Student: The target is a PAAR domain-containing protein from Burkholderiales.

Target sequence: MNRSICCDGDATSHGGRVIKVSGSMTIDGRRNARLGDWVSCPEHGDNQIVEACEMLDEDVPVVLHQCKTACGSFVTATGNLTSTE

Starting minibinder: VAKKGGERRTMKEILDIFAEELGKYNWSSIGSGELRRAFANLKKLVLDFVEQGYYPSAVFQVLLNAIEKLYAKDPVARRRAKRMLREMIRELLQ

Modelled complex:
Amino acid sequence: MNRSICCDGDATSHGGRVIKVSGSMTIDGRRNARLGDWVSCPEHGDNQIVEACEMLDEDVPVVLHQCKTACGSFVTATGNLTSTE
Amino acid sequence: VAKKGGERRTMKEILDIFAEELGKYNWSSIGSGELRRAFANLKKLVLDFVEQGYYPSAVFQVLLNAIEKLYAKDPVARRRAKRMLREMIRELLQ
Repeated sequence: MNRSICCDGDATSHGGRVIKVSGSMTIDGRRNARLGDWVSCPEHGDNQIVEACEMLDEDVPVVLHQCKTACGSFVTATGNLTSTE
Repeated sequence: VAKKGGERRTMKEILDIFAEELGKYNWSSIGSGELRRAFANLKKLVLDFVEQGYYPSAVFQVLLNAIEKLYAKDPVARRRAKRMLREMIRELLQ
């Protein structure tokens, strides 16, 4: 239920990170990821995020927590809704 | 599913809808009656988006972004609107 927007630097379940993002919004200083953006993976090399939600960012779907990548990992976006600057 | 990608909203559209509602209130001097109306109306918007299939956390993150952008130069308004948002998150996401 609580699936936050995924951003640059978020971890993957294979020990990788979100490394190249194309989003138009900045959440707590980090730009959001969109469908087709890239993750690193120690096991499989750099590959793309292949799952996203129905919310669009300039006609491209937005990536959320637990969205899948091509290598079978999922992104981990542990939302900062209670965080204030 | 009655809708396809062609009827999906962008983050910009959602942000603009929140900004329009936020702007109806004088956050820097908001009283309890006005605050209750703002809370109820913004909550209705959040719940409407959730009913359309958007995840609550993502909708709240867009609302937070709208508050930060709209009140970038008004720290009192920004703080009060963010406090209202935190109360709504607590109520809806526990």

Tutor: The structures and binding outcomes here are all computed predictions, not measurements.

Student: What happens with tyrosine in place of the binder's Val59, in helix 3?

Tutor: It brings a large predicted loss. Val59 only grazes the target's Met55, and with tyrosine the binder has no reliable placement. The ring may be too bulky for the available space.

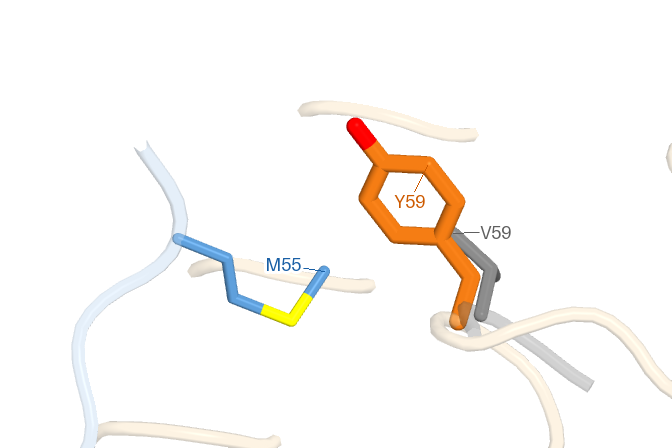
Tyrosine in place of Val59 near target Met55, with the old side chain gray, the new one orange and the target blue. In every panel, a dashed line is a polar contact in that particular model; a bond that most other predictions lack is treated as absent in the text.

Student: And arginine in place of Tyr55, in a binder loop?

Tutor: That is predicted to be strongly deleterious. Tyr55 hydrogen-bonds to the target's Arg3 and rests against both that residue and target Leu64. The variant has no dependable pose, plausibly because it trades those contacts for a positive charge beside another.

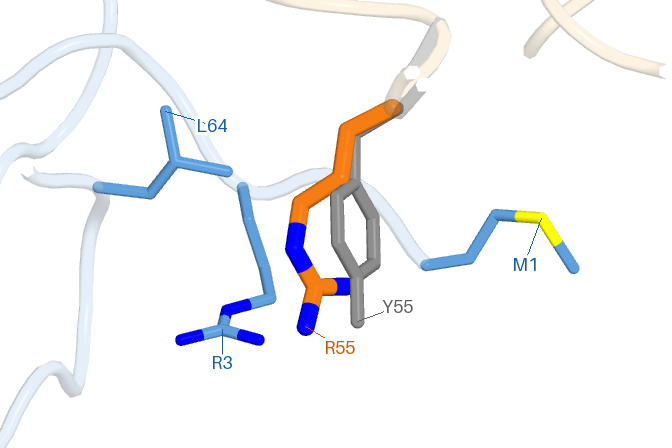
Arginine in place of Tyr55, overlaid on the earlier pose, with target Met1, Arg3 and Leu64.

Student: What about phenylalanine in place of Gln52, in helix 2?

Tutor: The change is computed to be unfavorable, so the starting design remains our template. Gln52 has no consistent contact with the target, yet the variant's placement becomes uncertain. The contacts do not explain why.

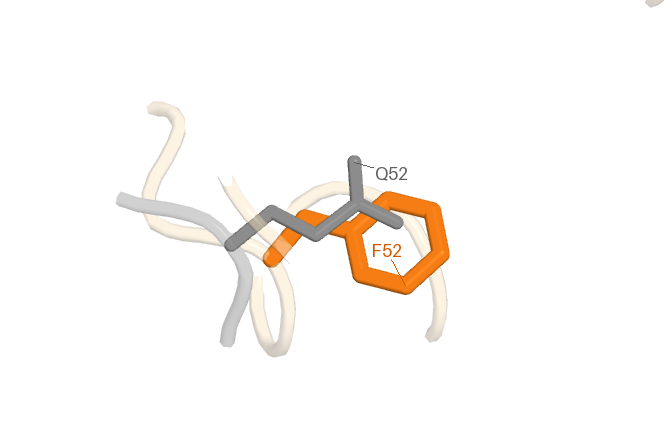
Phenylalanine in place of the binder's Gln52.

Student: How does phenylalanine in place of Leu15, in helix 1, fare?

Tutor: The modelled interface improves, and this variant becomes the template. Leu15 makes no lasting target contact, whereas phenylalanine just reaches the target's Met25, perhaps extending the hydrophobic surface toward it. Elsewhere, binder Ser57 exchanges packing against target Asn2 for a backbone hydrogen bond, and binder Val62 loses its packing with target Met55.

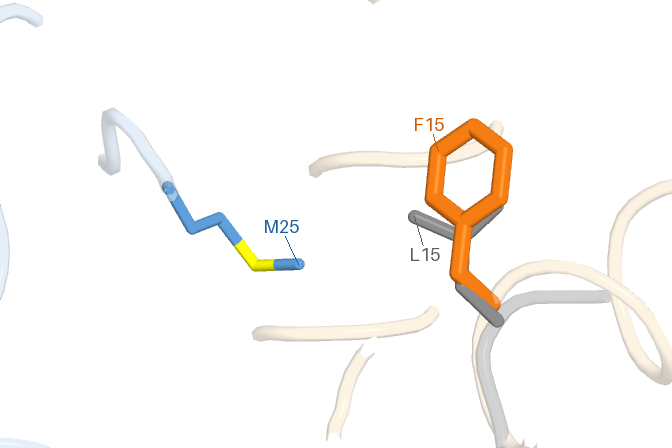
Phenylalanine in place of Leu15, with target Met25.

Student: What follows from alanine in place of Asn65, in helix 3?

Tutor: A predicted gain, which is carried forward. Asn65 lies against the target's Met25 and hydrogen-bonds to the backbone of its Thr26; alanine keeps only the Met25 contact. A small, nonpolar, helix-favoring residue may suit this spot enough to outweigh the lost bond. Binder Pro56 and Arg86 also pick up target Asn2 and Thr82, respectively, while binder Ile14 loses target Met55.

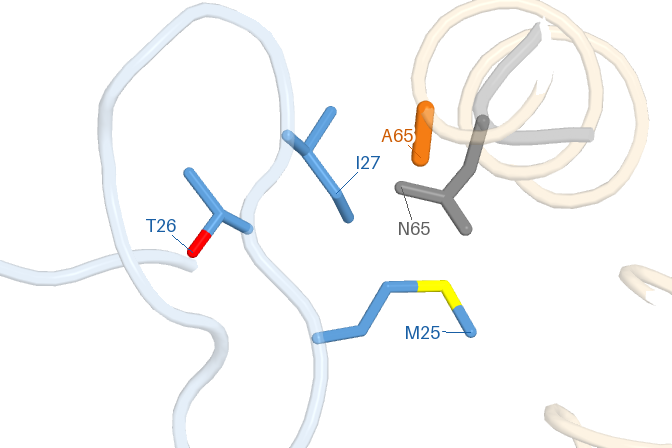
Alanine in place of Asn65, with target Met25, Thr26 and Ile27.

Student: On this template, what does arginine in place of Tyr55 do?

Tutor: The modelled interface deteriorates. Here the loop tyrosine sits against the target's Met1, Asn2, Arg3 and Leu64. Arginine gives up that packing and puts its charge near Arg3, which suggests repulsion. The neighboring binder residues are affected too: Pro56 loses its contact with target Asn2, and Ser57 its backbone hydrogen bond there.

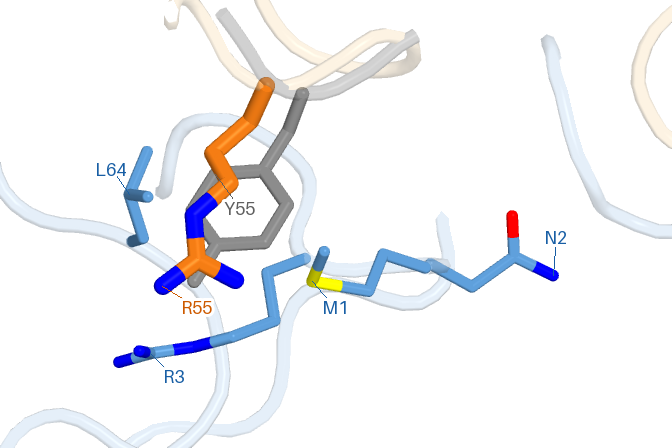
Arginine in place of Tyr55, with target Met1, Asn2, Arg3 and Leu64.

Student: And threonine in place of Phe15, back in helix 1?

Tutor: It is predicted to be deleterious, so Phe15 stays. In this template the ring packs against the target's Met25, which the shorter, more polar threonine only brushes. Binder Met11 gains target Asn32, while binder Arg86 loses target Thr82. Together with the leucine comparison, this suggests that position 15 benefits from a large hydrophobic side chain.

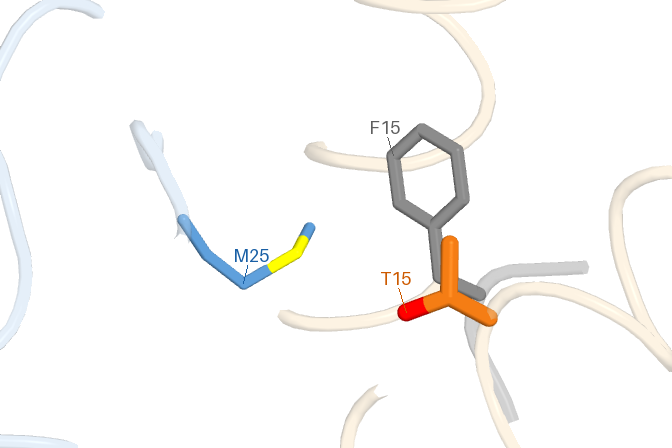
Threonine in place of Phe15, with target Met25.

Student: What comes of tyrosine in place of Glu68, in helix 3?

Tutor: A large predicted loss. Glu68 hydrogen-bonds to the backbone of the target's Asp28, despite lying near that residue's negative charge. Tyrosine removes the pairing of like charges but leaves no trustworthy pose. The hydrogen bond may matter more than the repulsion, or the ring may fit poorly.

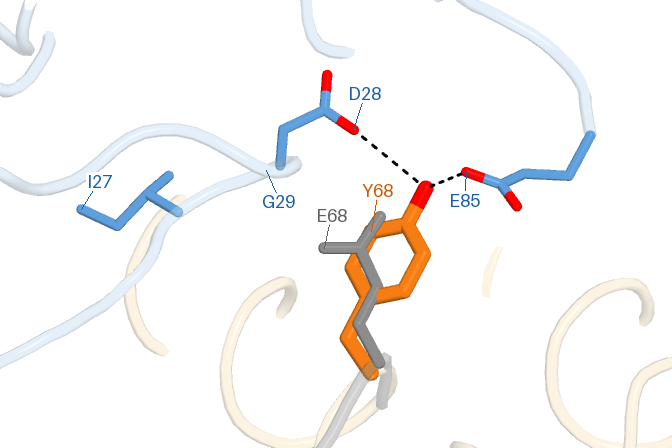
Tyrosine in place of Glu68, with target Ile27, Asp28, Gly29 and Glu85.

Student: How about isoleucine in place of the binder's Val62, in the same helix?

Tutor: This is computed to be favorable and joins the template. Valine contacts the target's Met25, while isoleucine reaches its Ile5 and Met55 as well. The extra carbon probably fills space among these hydrophobic side chains. The gain comes even though binder Arg86 loses its contact with target Thr82.

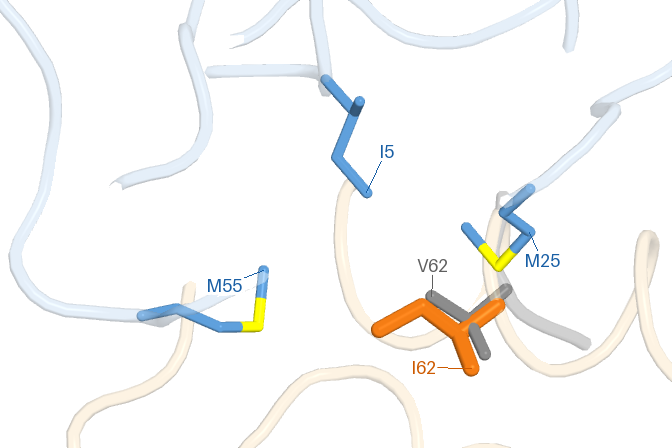
Isoleucine in place of binder Val62, with target Ile5, Met25 and Met55.

Student: What does tyrosine in place of Gln61, also in helix 3, give?

Tutor: The modelled interface deteriorates sharply. Gln61 nestles among the target's Ser4, Ile5, Ile27 and Leu81, hydrogen-bonding to its Ile5 backbone and its Asn80. With tyrosine, the binder cannot be placed reliably. A rigid ring presumably cannot reproduce the fit and bonding of the slender amide.

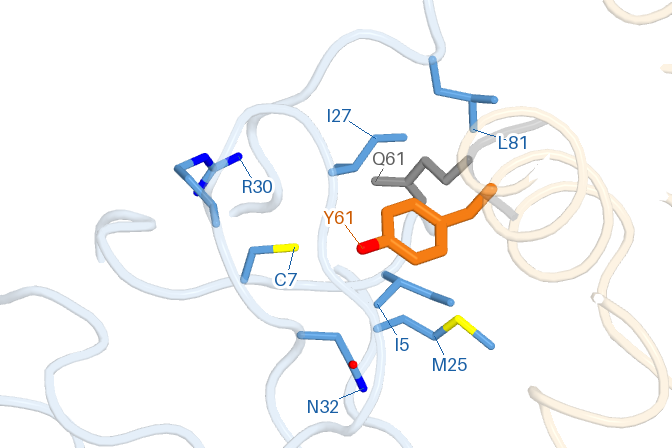
Tyrosine in place of Gln61, with target residues including Ile5, Ile27 and Leu81.

Student: And phenylalanine in place of Arg9, in the loop before helix 1?

Tutor: It is predicted to be beneficial, giving a new template. Either side chain makes only glancing contact with the target's Met55, so direct packing does not explain the result. The adjacent binder Arg8 gains a salt bridge with target Glu54, so the effect may come through how the loop sits.

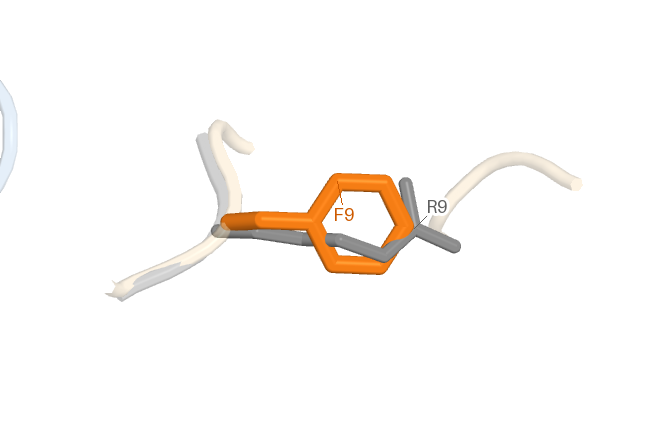
Phenylalanine in place of the binder's Arg9.

Student: What about tyrosine in place of Ile89, in helix 4?

Tutor: That is predicted to be neutral, and the template keeps isoleucine. Both residues lean on the target's Leu81. Binder Leu64 gains a contact with that same leucine, while the salt bridge from binder Arg8 to target Glu54 disappears.

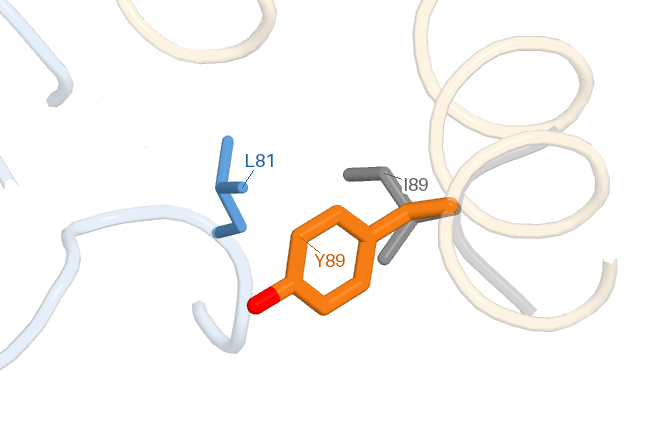
Tyrosine in place of Ile89, with target Leu81.

Student: How does leucine in place of Met11, in helix 1, compare?

Tutor: The modelled interface holds about level, and Met11 stays. Leucine preserves the packing against the target's Met25, Met55 and Asp57, along with the backbone-to-backbone hydrogen bond to its Leu56. Binder Gln61 also picks up a hydrogen bond to target Asn80. A hydrophobic residue of similar size apparently does the same job.

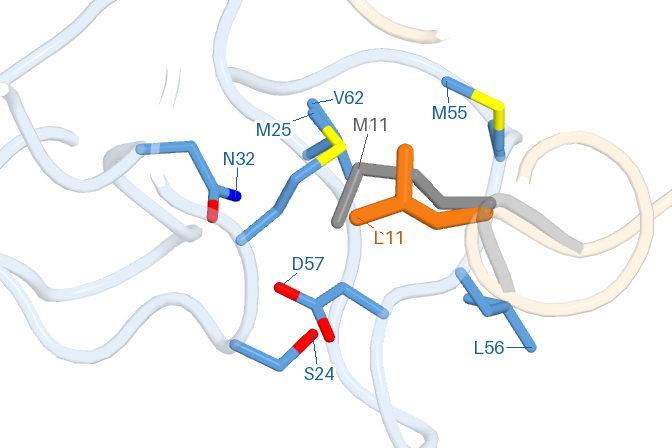
Leucine in place of Met11, with target residues including Met25, Met55, Leu56 and Asp57.

Student: And phenylalanine in place of Tyr54, in the loop before helix 3?

Tutor: There is no clear predicted gain or loss, so the template is unchanged. Both rings rest on the target's Met55, which suggests that the hydroxyl contributes little.

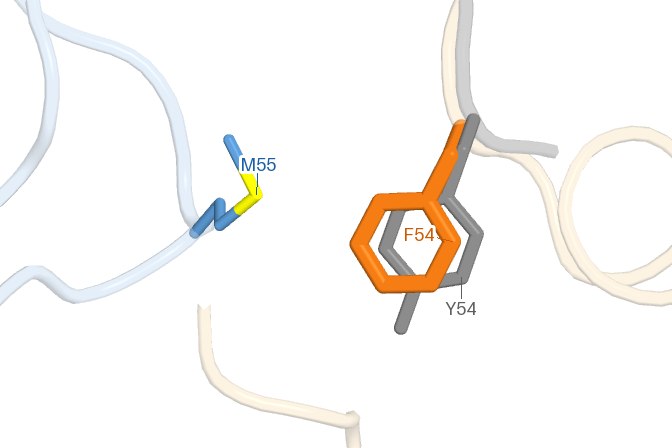
Phenylalanine in place of Tyr54, with target Met55.

Student: What happens with arginine in place of Met11?

Tutor: It is computed to be highly unfavorable. Methionine lies against the target's Met25, Met55 and Asp57, whereas the arginine variant finds no convincing pose. Although the aspartate might seem a natural partner, placing a charge between the methionines is probably costly. That reading also fits the tolerance for leucine.

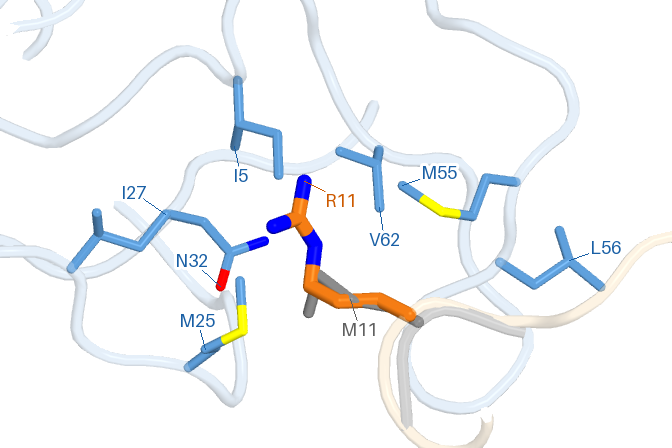
Arginine in place of Met11, overlaid on the earlier pose, with target residues including Met25, Met55 and Leu56.

Student: What is the effect of alanine in place of Ile89?

Tutor: The computed result is about the same, and the change is not kept. Alanine scarcely reaches the target's Leu81, which isoleucine packs against, but binder Leu64 gains contact there and may compensate. With tyrosine also tolerated, size seems to matter little at this position.

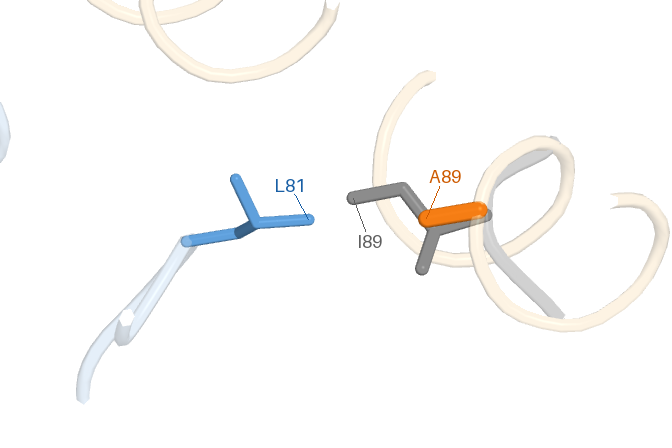
Alanine in place of Ile89, with target Leu81.

Student: And lysine in place of Ala58, in helix 3?

Tutor: The predicted loss is large. Alanine's methyl group sits against the target's Ile5, and with lysine the binder's position becomes uncertain. A long, charged side chain likely has neither room nor a suitable partner at this hydrophobic spot.

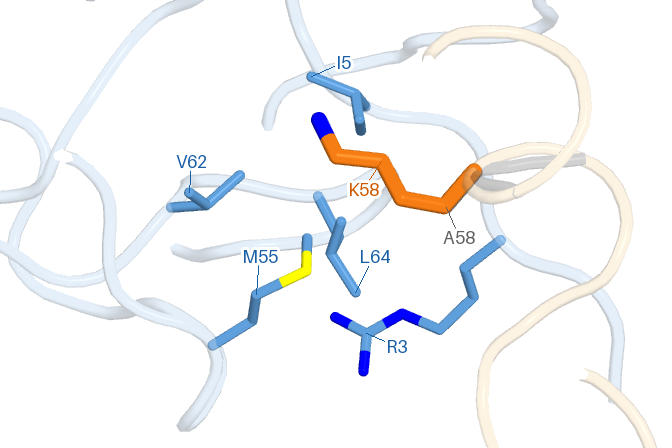
Lysine in place of Ala58, overlaid on the earlier pose, with target Arg3, Ile5, Met55, Val62 and Leu64.

Student: How does tyrosine in place of Gln61 fare on the current template?

Tutor: It is predicted to be strongly deleterious. This time there is a pose to inspect: tyrosine retains contact with the target's Ser4, Ile5, Ile27 and Leu81 and adds its Gly79, but hydrogen-bonds to the backbone of Gly79 instead of Ile5. The particular geometry of glutamine's bond may count for more than added contact.

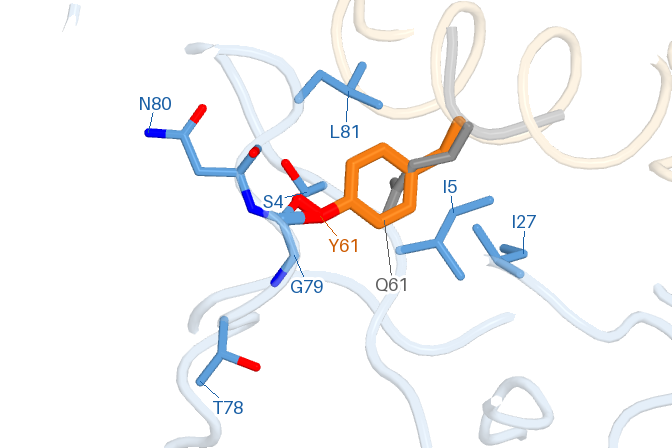
Tyrosine in place of Gln61, with target residues including Ser4, Ile5, Ile27, Gly79 and Leu81.

Student: Which variant ranks highest overall?

Tutor: The one combining phenylalanine in place of Arg9, phenylalanine in place of Leu15, isoleucine in place of Val62 and alanine in place of Asn65. Its interface is modelled with confidence and shows a large predicted gain over the start.

Its sequence: VAKKGGERFTMKEIFDIFAEELGKYNWSSIGSGELRRAFANLKKLVLDFVEQGYYPSAVFQILLAAIEKLYAKDPVARRRAKRMLREMIRELLQ

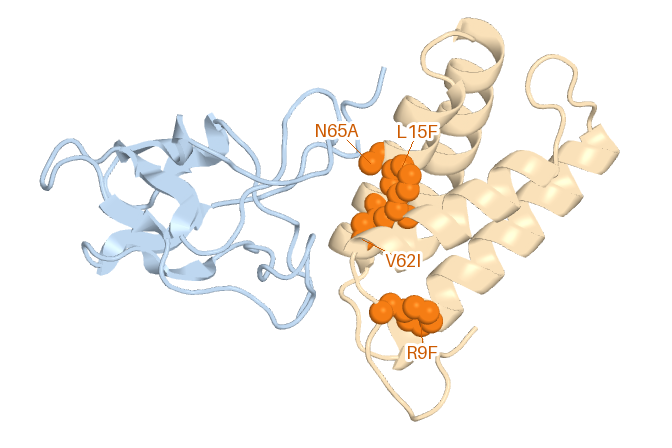
The final complex, with the target pale blue, the binder pale orange and side chains that differ from the start as orange spheres.

Student: So what does this target want from a binder?

Tutor: The predictions favor closely fitted hydrophobic side chains against the target's Ile5, Met25 and Met55. On the binder, that means methionine or leucine at 11, phenylalanine at 15, isoleucine at 62, and small alanines at 58 and 65.

Around that patch, they favor keeping binder Gln61 bonded to the backbone of target Ile5, binder Glu68 bonded to the backbone of target Asp28, and binder Tyr55 against the target's N-terminal residues. Phenylalanine at binder position 9 is also favored, perhaps indirectly through the neighboring salt bridge. Position 54 accepts tyrosine or phenylalanine, and 89 accepts isoleucine, tyrosine or alanine.

They argue against positive charge at binder positions 11, 55 and 58, threonine at 15, tyrosine at 59, 61 and 68, and phenylalanine at 52.